# Minibinder variants against Zoogloea cytochrome c4

The target was cytochrome c4 from Zoogloea.

Target sequence: MAVTAIVFGAGAAAAERVGDPLAGKAWSEDNVCKECHNPDGNSTVAEYPRLGGQQVAYLYKQLRDFRDGRRKNVIMQALTQDLGDRELADVSAHFSVQPAMKGAAPVANPLGRRLFEQGDPERRIPACAGCHGADGKGLALAASQAYPAIGGQHRFYLRGQLQDWRSETRRNSPDGVMNQVARTLGDADIEALADYLSGL

Starting binder sequence: SEDESMEAKFRLLLRQTKELIPKTKQKMAERYAAGKTGPADQAYYKRHAQLIKSLIDALPVLKRQIREARERIERARRAQ

A model of the two together, with the target as the first chain:
Amino acid sequence: MAVTAIVFGAGAAAAERVGDPLAGKAWSEDNVCKECHNPDGNSTVAEYPRLGGQQVAYLYKQLRDFRDGRRKNVIMQALTQDLGDRELADVSAHFSVQPAMKGAAPVANPLGRRLFEQGDPERRIPACAGCHGADGKGLALAASQAYPAIGGQHRFYLRGQLQDWRSETRRNSPDGVMNQVARTLGDADIEALADYLSGL
Amino acid sequence: SEDESMEAKFRLLLRQTKELIPKTKQKMAERYAAGKTGPADQAYYKRHAQLIKSLIDALPVLKRQIREARERIERARRAQ
């Protein structure tokens, strides 16, 4: 007789925080977030990722993963270590509603475009656009999950993250999906994708 | 190579960590000089002091990671 409505175990627990972007703005300005990412999240320094217009569920998950040790970065772990879910959700909401990250100009890279739009079936490389959207702006999913925006992100950051996924230095994607994708990529593929994506 | 990429990453983190420490100290000093000493401000100072401590504690770890990556690169070169 008991009908168990366990709909989204771990995913549901991760998905239920709705942040206040005004509180997140105030918190970010009172703290050091803007020193690296700029007030609107659109960093002009290649080493600091752009956060403007990023999927809110992605930002929230990454902040929790830094705090909880599932994603490694000594600075971001130190910044998040004492923050509760409320503050992480508020900051995530703030950056998610800022102007979307965008490259300064389109980048002509035929290999990067082909890999992004079509993949390479002979090498078993999936098309990146299938998850990240044809414009690289990502996609909000059910249950407050998301494929992140990657278009208009800094080339240096994109390259580093693809390398980290491939080496398994970064392992915090759902079901390891980004590790599986990145393992298909050679060095030239990573450079081409980072180059192409940075111009979107 | 993977080891060259890791060395570059840790060198970047080391620089970023060194730069953030004085910026964080400056924000705390400016807030204190503005006379902000209530309960919310005391939580702010505690949080930023802990951040500074964590950043300072990370410096020798990052330096070790850089050294280890260089050693792996050197061993790989000798093997060629």

All structures and effects on binding were computed, not measured, and reflect how a structure prediction model judged the interface.

## Around target Val74 and Glu35

Step 1 introduced Leu13→Glu in helix 1 and Val61→Tyr in helix 2 of the starting binder. Leu13 had only grazed target Asn73 and Ile75, and Val61 had made no lasting contact. The variant was expected to be a much stronger binder and became the current lead.

Glu13 lay against target Asn73 and Val74 and hydrogen-bonded to the latter's backbone, while Tyr61 also reached target Val74. Elsewhere, binder Lys9 settled against target Asp164 and Thr169, and binder Lys23 against target Glu35. A carboxylate anchored to the backbone could explain the gain, though the aromatic ring may have contributed.

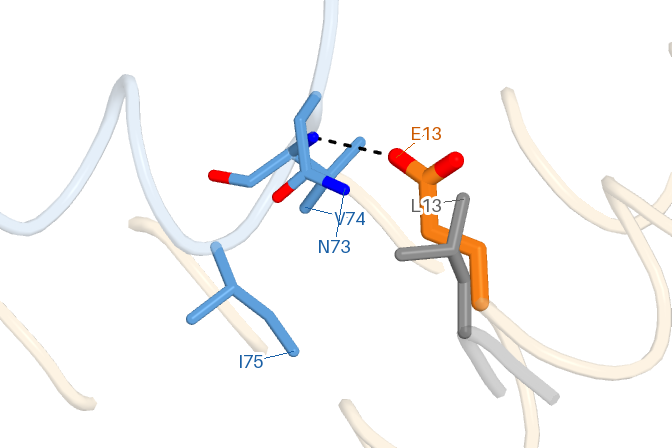
Leu13→Glu beside target Asn73, Val74 and Ile75, with the old side chain gray, the new one orange and target residues blue. Only one of the repeated predictions is pictured each time, with dashes for its possible hydrogen bonds; some don't hold up in repeat predictions, and the text doesn't count them.

Step 2 added Glu2→Asp and Lys27→Leu, both in helix 1. Glu2 had touched target Ser167, and Lys27 had formed a salt bridge with target Glu35 while sitting near target Lys34. The pair was predicted to boost binding and was carried forward.

Asp2 still met target Ser167, and Leu27 rested on target Glu35. Relieving repulsion between the two lysines may have outweighed the lost salt bridge, but neither mutation was tested alone.

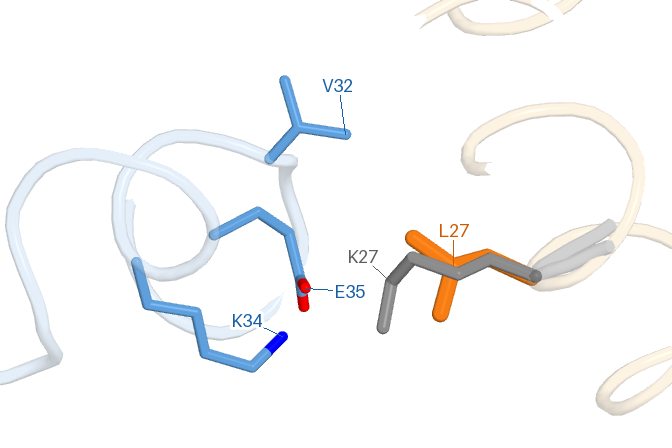
Lys27→Leu with target Val32, Lys34 and Glu35.

## Near target Gln163 and Gln81

Step 3 combined Ser5→His in helix 1 with Gln50→Asn in helix 2. Ser5 had brushed target Gln163, as Gln50 had target Gln81 and Asp82. Predicted binding was essentially unchanged, so the current lead stayed.

His5 contacted target Gly160 and hydrogen-bonded to target Gln163 and Asp164, and Asn50 bonded to target Asp82. Exposed polar groups already bond with water, which may be why these additions brought no net benefit.

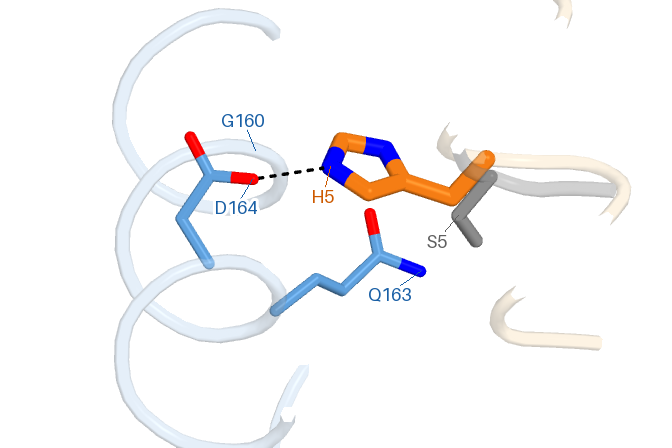
Ser5→His with target Gly160, Gln163 and Asp164.

Step 4 made Lys53→Glu and Ser54→Thr in helix 2. Lys53 had no regular partner, while Ser54 had hydrogen-bonded to target Gln81. The variant was expected to bind about as well as the current lead and was not kept.

Glu53 remained out of contact. Thr54 retained the hydrogen bond and also touched target Ala78, suggesting that either small hydroxyl side chain could serve here.

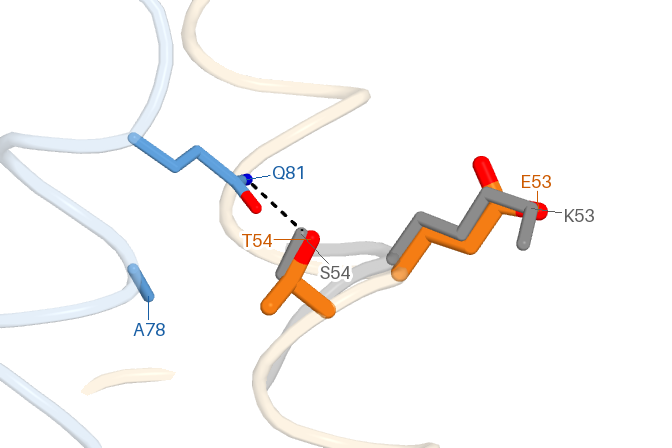
Ser54→Thr and Lys53→Glu with target Ala78 and Gln81.

## The target's Asn73 to Ile75 patch

Step 5 shortened two side chains through Glu13→Asp and Leu55→Ala. Glu13 had engaged target Asn73 and Val74, and Leu55, in helix 2, had covered target Ile75. The mutations were predicted to diminish binding sharply and were dropped.

Asp13 scarcely reached target Asn73 and lacked the backbone hydrogen bond, while Ala55 had no stable contact. Both were probably too short, although their shares of the loss could not be separated.

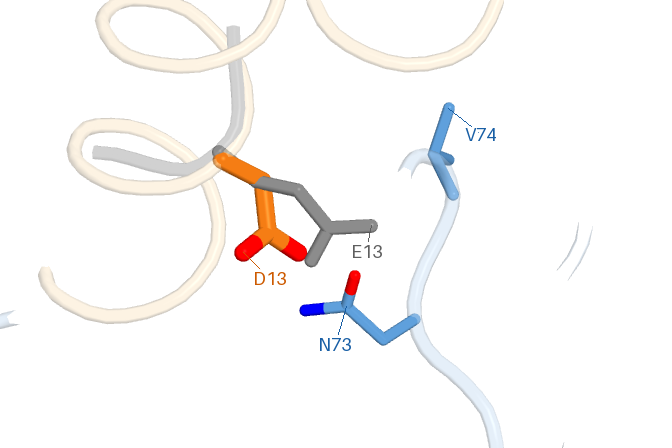
Glu13→Asp with target Asn73 and Val74.

Step 6 placed a leucine in each helix with Gln16→Leu and Ala58→Leu. Gln16 had leaned on target Tyr48, and Ala58 on target Val74. This was expected to be a much weaker binder, and the current lead stood.

Both contacts persisted, and Leu16 also reached target Ile75. Contacts formed near target Asp30 and Asn31, but binder Asp2, Lys9 and Glu13 lost their packing against target Ser167, Asp164 and Asn73, respectively. The added bulk may have shifted helix 1 out of position.

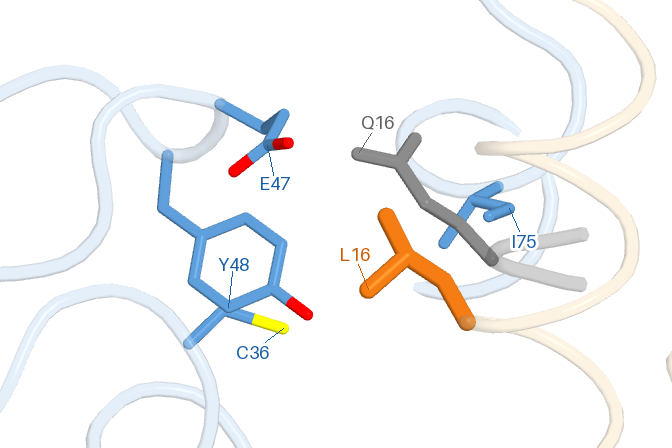
Gln16→Leu with target Cys36, Glu47, Tyr48 and Ile75.

Step 7 tried Asp2→Thr and Glu13→Arg. Asp2 had lain against target Ser167, and Glu13 had supplied the hydrogen bond to target Val74. A large drop in binding was predicted, so neither mutation was retained.

Thr2 lost touch with the target. Arg13 spread across target Asn73, Val74 and Ile75 without making the backbone bond. Together with the leucine and aspartate variants, this suggested that position 13 needed a hydrogen-bond acceptor with enough reach, though the change at position 2 may also have mattered.

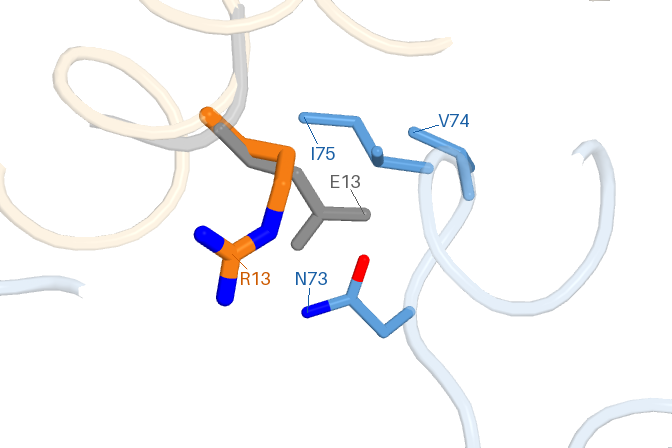
Glu13→Arg with target Asn73, Val74 and Ile75.

## The target's acidic residues and their neighbors

Step 8 paired Lys9→Asn in helix 1 with Ala58→Gly in helix 2. Lys9 had rested on target Asp164 and Thr169, and Ala58 on target Val74. Expected to be a stronger binder, this variant became the current lead.

Asn9 hydrogen-bonded to target Gln163 and Asp164, while binder Met6 gained contact with target Ser167 and binder Ser54 with target Ala78. Gly58 only skimmed target Val74, and binder Glu13 and Tyr61 also stopped packing against it, although the backbone bond survived. The compact amide, the extra room at position 58, or both may have let the helices sit better.

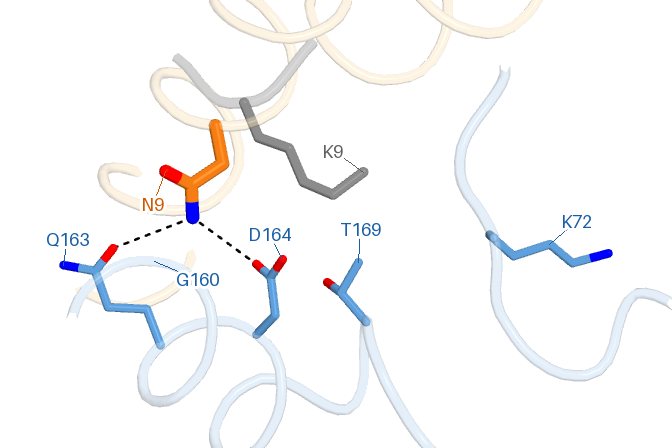
Lys9→Asn with target Lys72, Gly160, Gln163, Asp164 and Thr169.

Step 9 made Asp2→Gln and, in helix 2, Tyr44→Lys. In the current lead, Asp2 had formed a salt bridge with target Arg166 and touched target Ser167, while Tyr44 had lain against target Asp30. The pair was predicted to diminish binding and was set aside.

Gln2 kept only the contact with target Ser167. Lys44 formed a salt bridge with target Asp30, but binder Arg47 lost both its salt bridge and its backbone hydrogen bond to that residue. The lysine may have displaced a better partner, compounding the lost charge pair at position 2.

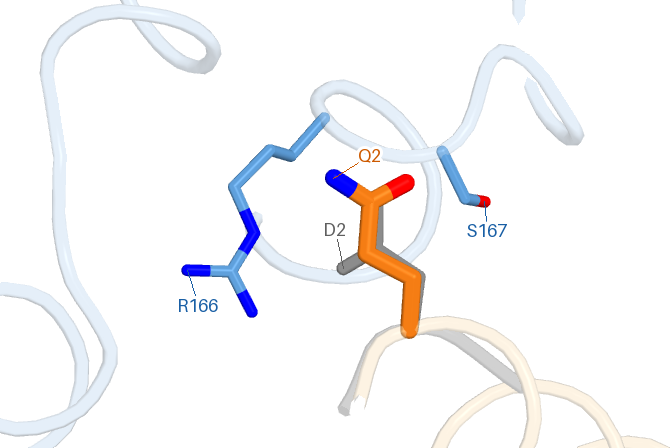
Asp2→Gln with target Arg166 and Ser167.

Step 10 tested Lys23→Met in helix 1 and Leu51→Ala in helix 2. Lys23 had paired its charge with target Glu35, and Leu51 had nestled among target Val32, Ala78 and Leu79. Binding was predicted to hold level, and the current lead was retained.

Met23 still touched target Glu35, whereas Ala51 made only glancing contacts. Helix 2 lost interactions with target Asp30 and picked up others with target Trp27, Val74 and Gln81, an exchange that perhaps offset the missing leucine.

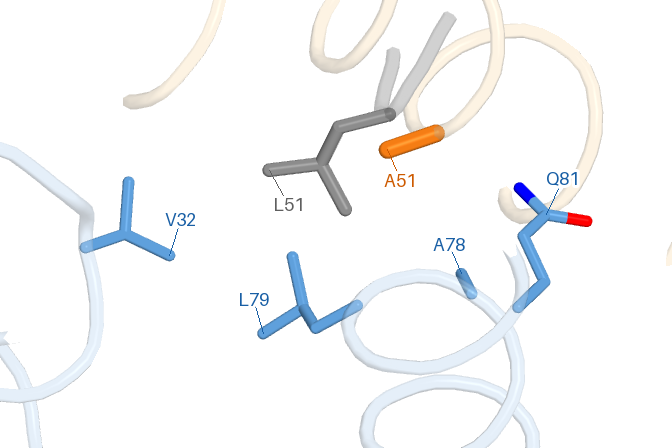
Leu51→Ala with target Val32, Ala78, Leu79 and Gln81.

Step 11 altered helix 2 with Tyr44→Val and Leu62→Phe. Tyr44 had contacted target Asp30, and Leu62 target Val74. The result was expected to be a far weaker binder and was discarded.

Val44 hardly reached target Asp30, while Phe62 stayed on target Val74. On the other helix, binder Asn9 lost its hydrogen bond to target Gln163, and binder Glu13 lost its backbone bond. Changing side-chain size on one helix had apparently disturbed the other.

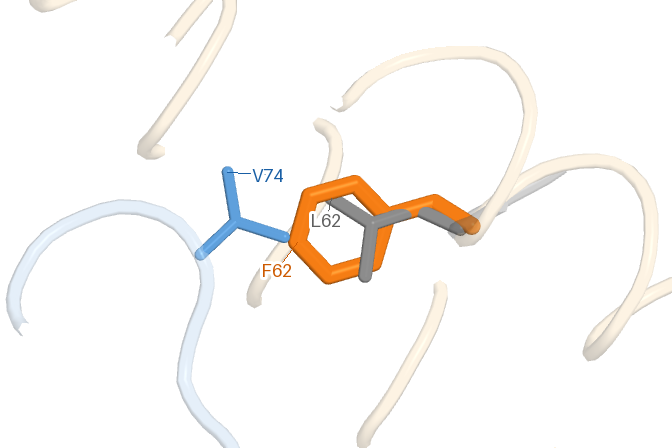
Leu62→Phe with target Val74.

Step 12 brought Gln50→Arg and Ala79→Arg into helix 2. Gln50 had lightly touched target Gln81 and Asp82, and Ala79 had no consistent contact. No appreciable change in binding was predicted, and neither mutation was adopted.

Arg50 lay against both target residues and formed a salt bridge with the aspartate, while Arg79 stayed unengaged. As in step 3, a new interaction with target Asp82 seemed to be worth little, possibly because water competed for it.

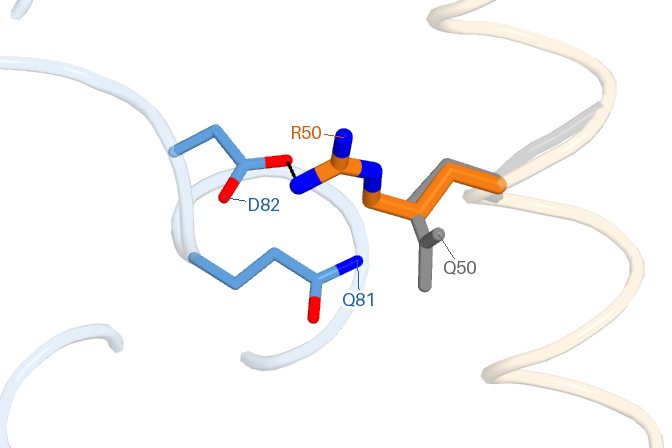
Gln50→Arg with target Gln81 and Asp82.

## Helix 2 at target Asp30 and Asn31

Step 13 combined Leu12→His in helix 1 with Arg47→Gln in helix 2. Leu12 had packed against target Glu47 and Phe156. Arg47 had held target Asp30 through a salt bridge and a backbone hydrogen bond, and had also bonded to target Asn31. The mutations were predicted to diminish binding greatly and were rejected.

The binder could not be placed reliably, so its new contacts were unknown. Losing the arginine's charge or putting a polar ring beside target Phe156 could each have been responsible.

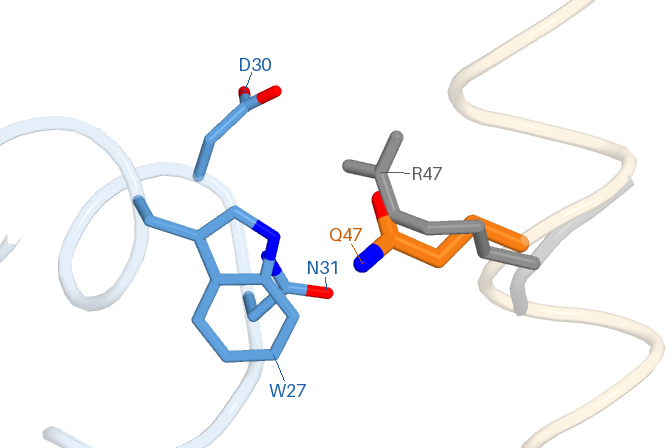
Arg47→Gln, overlaid on the current lead's pose, with target Trp27, Asp30 and Asn31.

Step 14 tried Asn9→His and Arg47→Tyr. Asn9 had bonded to target Gln163 and Asp164, and Arg47 to target Asp30 and Asn31. A much weaker binder was expected, leaving the current lead in place.

The modelled arrangement was too uncertain to interpret. Plausibly, the rigid rings could not reproduce the hydrogen-bond geometry at one or both sites.

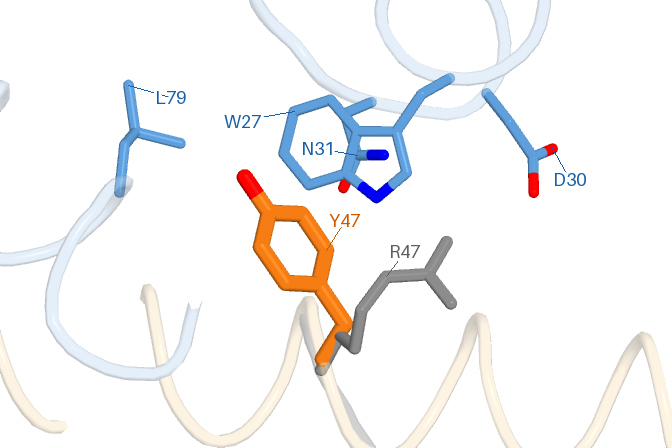
Arg47→Tyr, overlaid on the current lead's pose, with target Trp27, Asp30, Asn31 and Leu79.

Step 15 made Arg47→Asp and Tyr61→Leu. Arg47 had bridged target Asp30 and Asn31, while Tyr61 by then had only grazed target Val74. Predicted binding fell steeply, and the pair was not kept.

No dependable binding geometry emerged to explain the loss. Repulsion between binder Asp47 and target Asp30 was a reasonable inference, but removing the tyrosine could also have contributed.

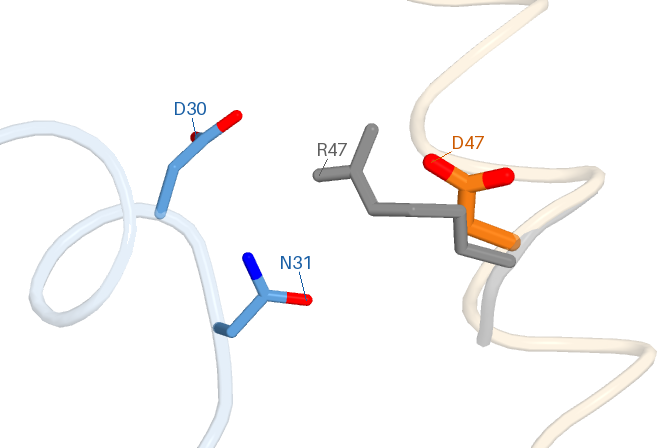
Arg47→Asp, overlaid on the current lead's pose, with target Asp30 and Asn31.

## The whole interface

The best design came from step 8 and carried Glu2→Asp, Lys9→Asn, Leu13→Glu, Lys27→Leu, Ala58→Gly and Val61→Tyr. It was expected to be a much stronger binder than the start, and its interface was modelled with confidence.

Final binder sequence: SDDESMEANFRLELRQTKELIPKTKQLMAERYAAGKTGPADQAYYKRHAQLIKSLIDGLPYLKRQIREARERIERARRAQ

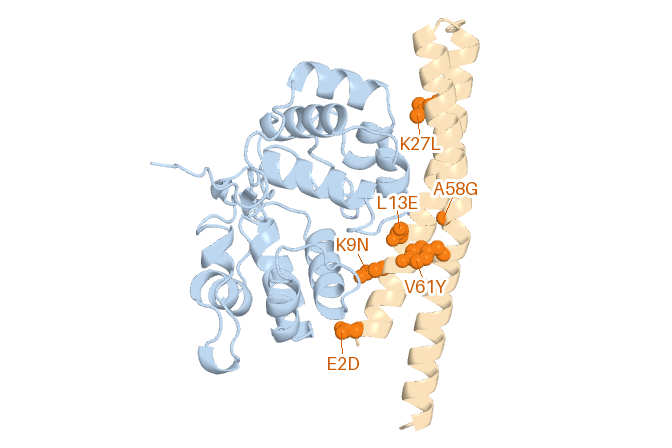
The final complex, with the target pale blue, the binder pale orange and side chains that differ from the start as orange spheres.

Because mutations came in pairs, preferences at single positions remained inferences. The predictions favored three polar anchors on the binder: a glutamate at 13 reaching the backbone of target Val74, a compact amide at 9 bonding to target Gln163 and Asp164, and an arginine at 47 holding target Asp30 and Asn31. They also favored an acid at 2 near target Arg166, an uncharged residue at 27 near target Lys34, and a tyrosine at 44. Leucines at 12, 55 and 62 covered target Phe156, Ile75 and Val74, respectively, with very little bulk at 58.

The predictions disfavored variants that replaced binder Glu13 or Arg47, trimmed Leu55, made position 12 polar, or put more hydrophobic bulk at 16, 58 or 62. Added contacts from binder positions 5, 50 and 54 brought no predicted gain, so preserving the anchors appeared to matter more than enlarging the interface.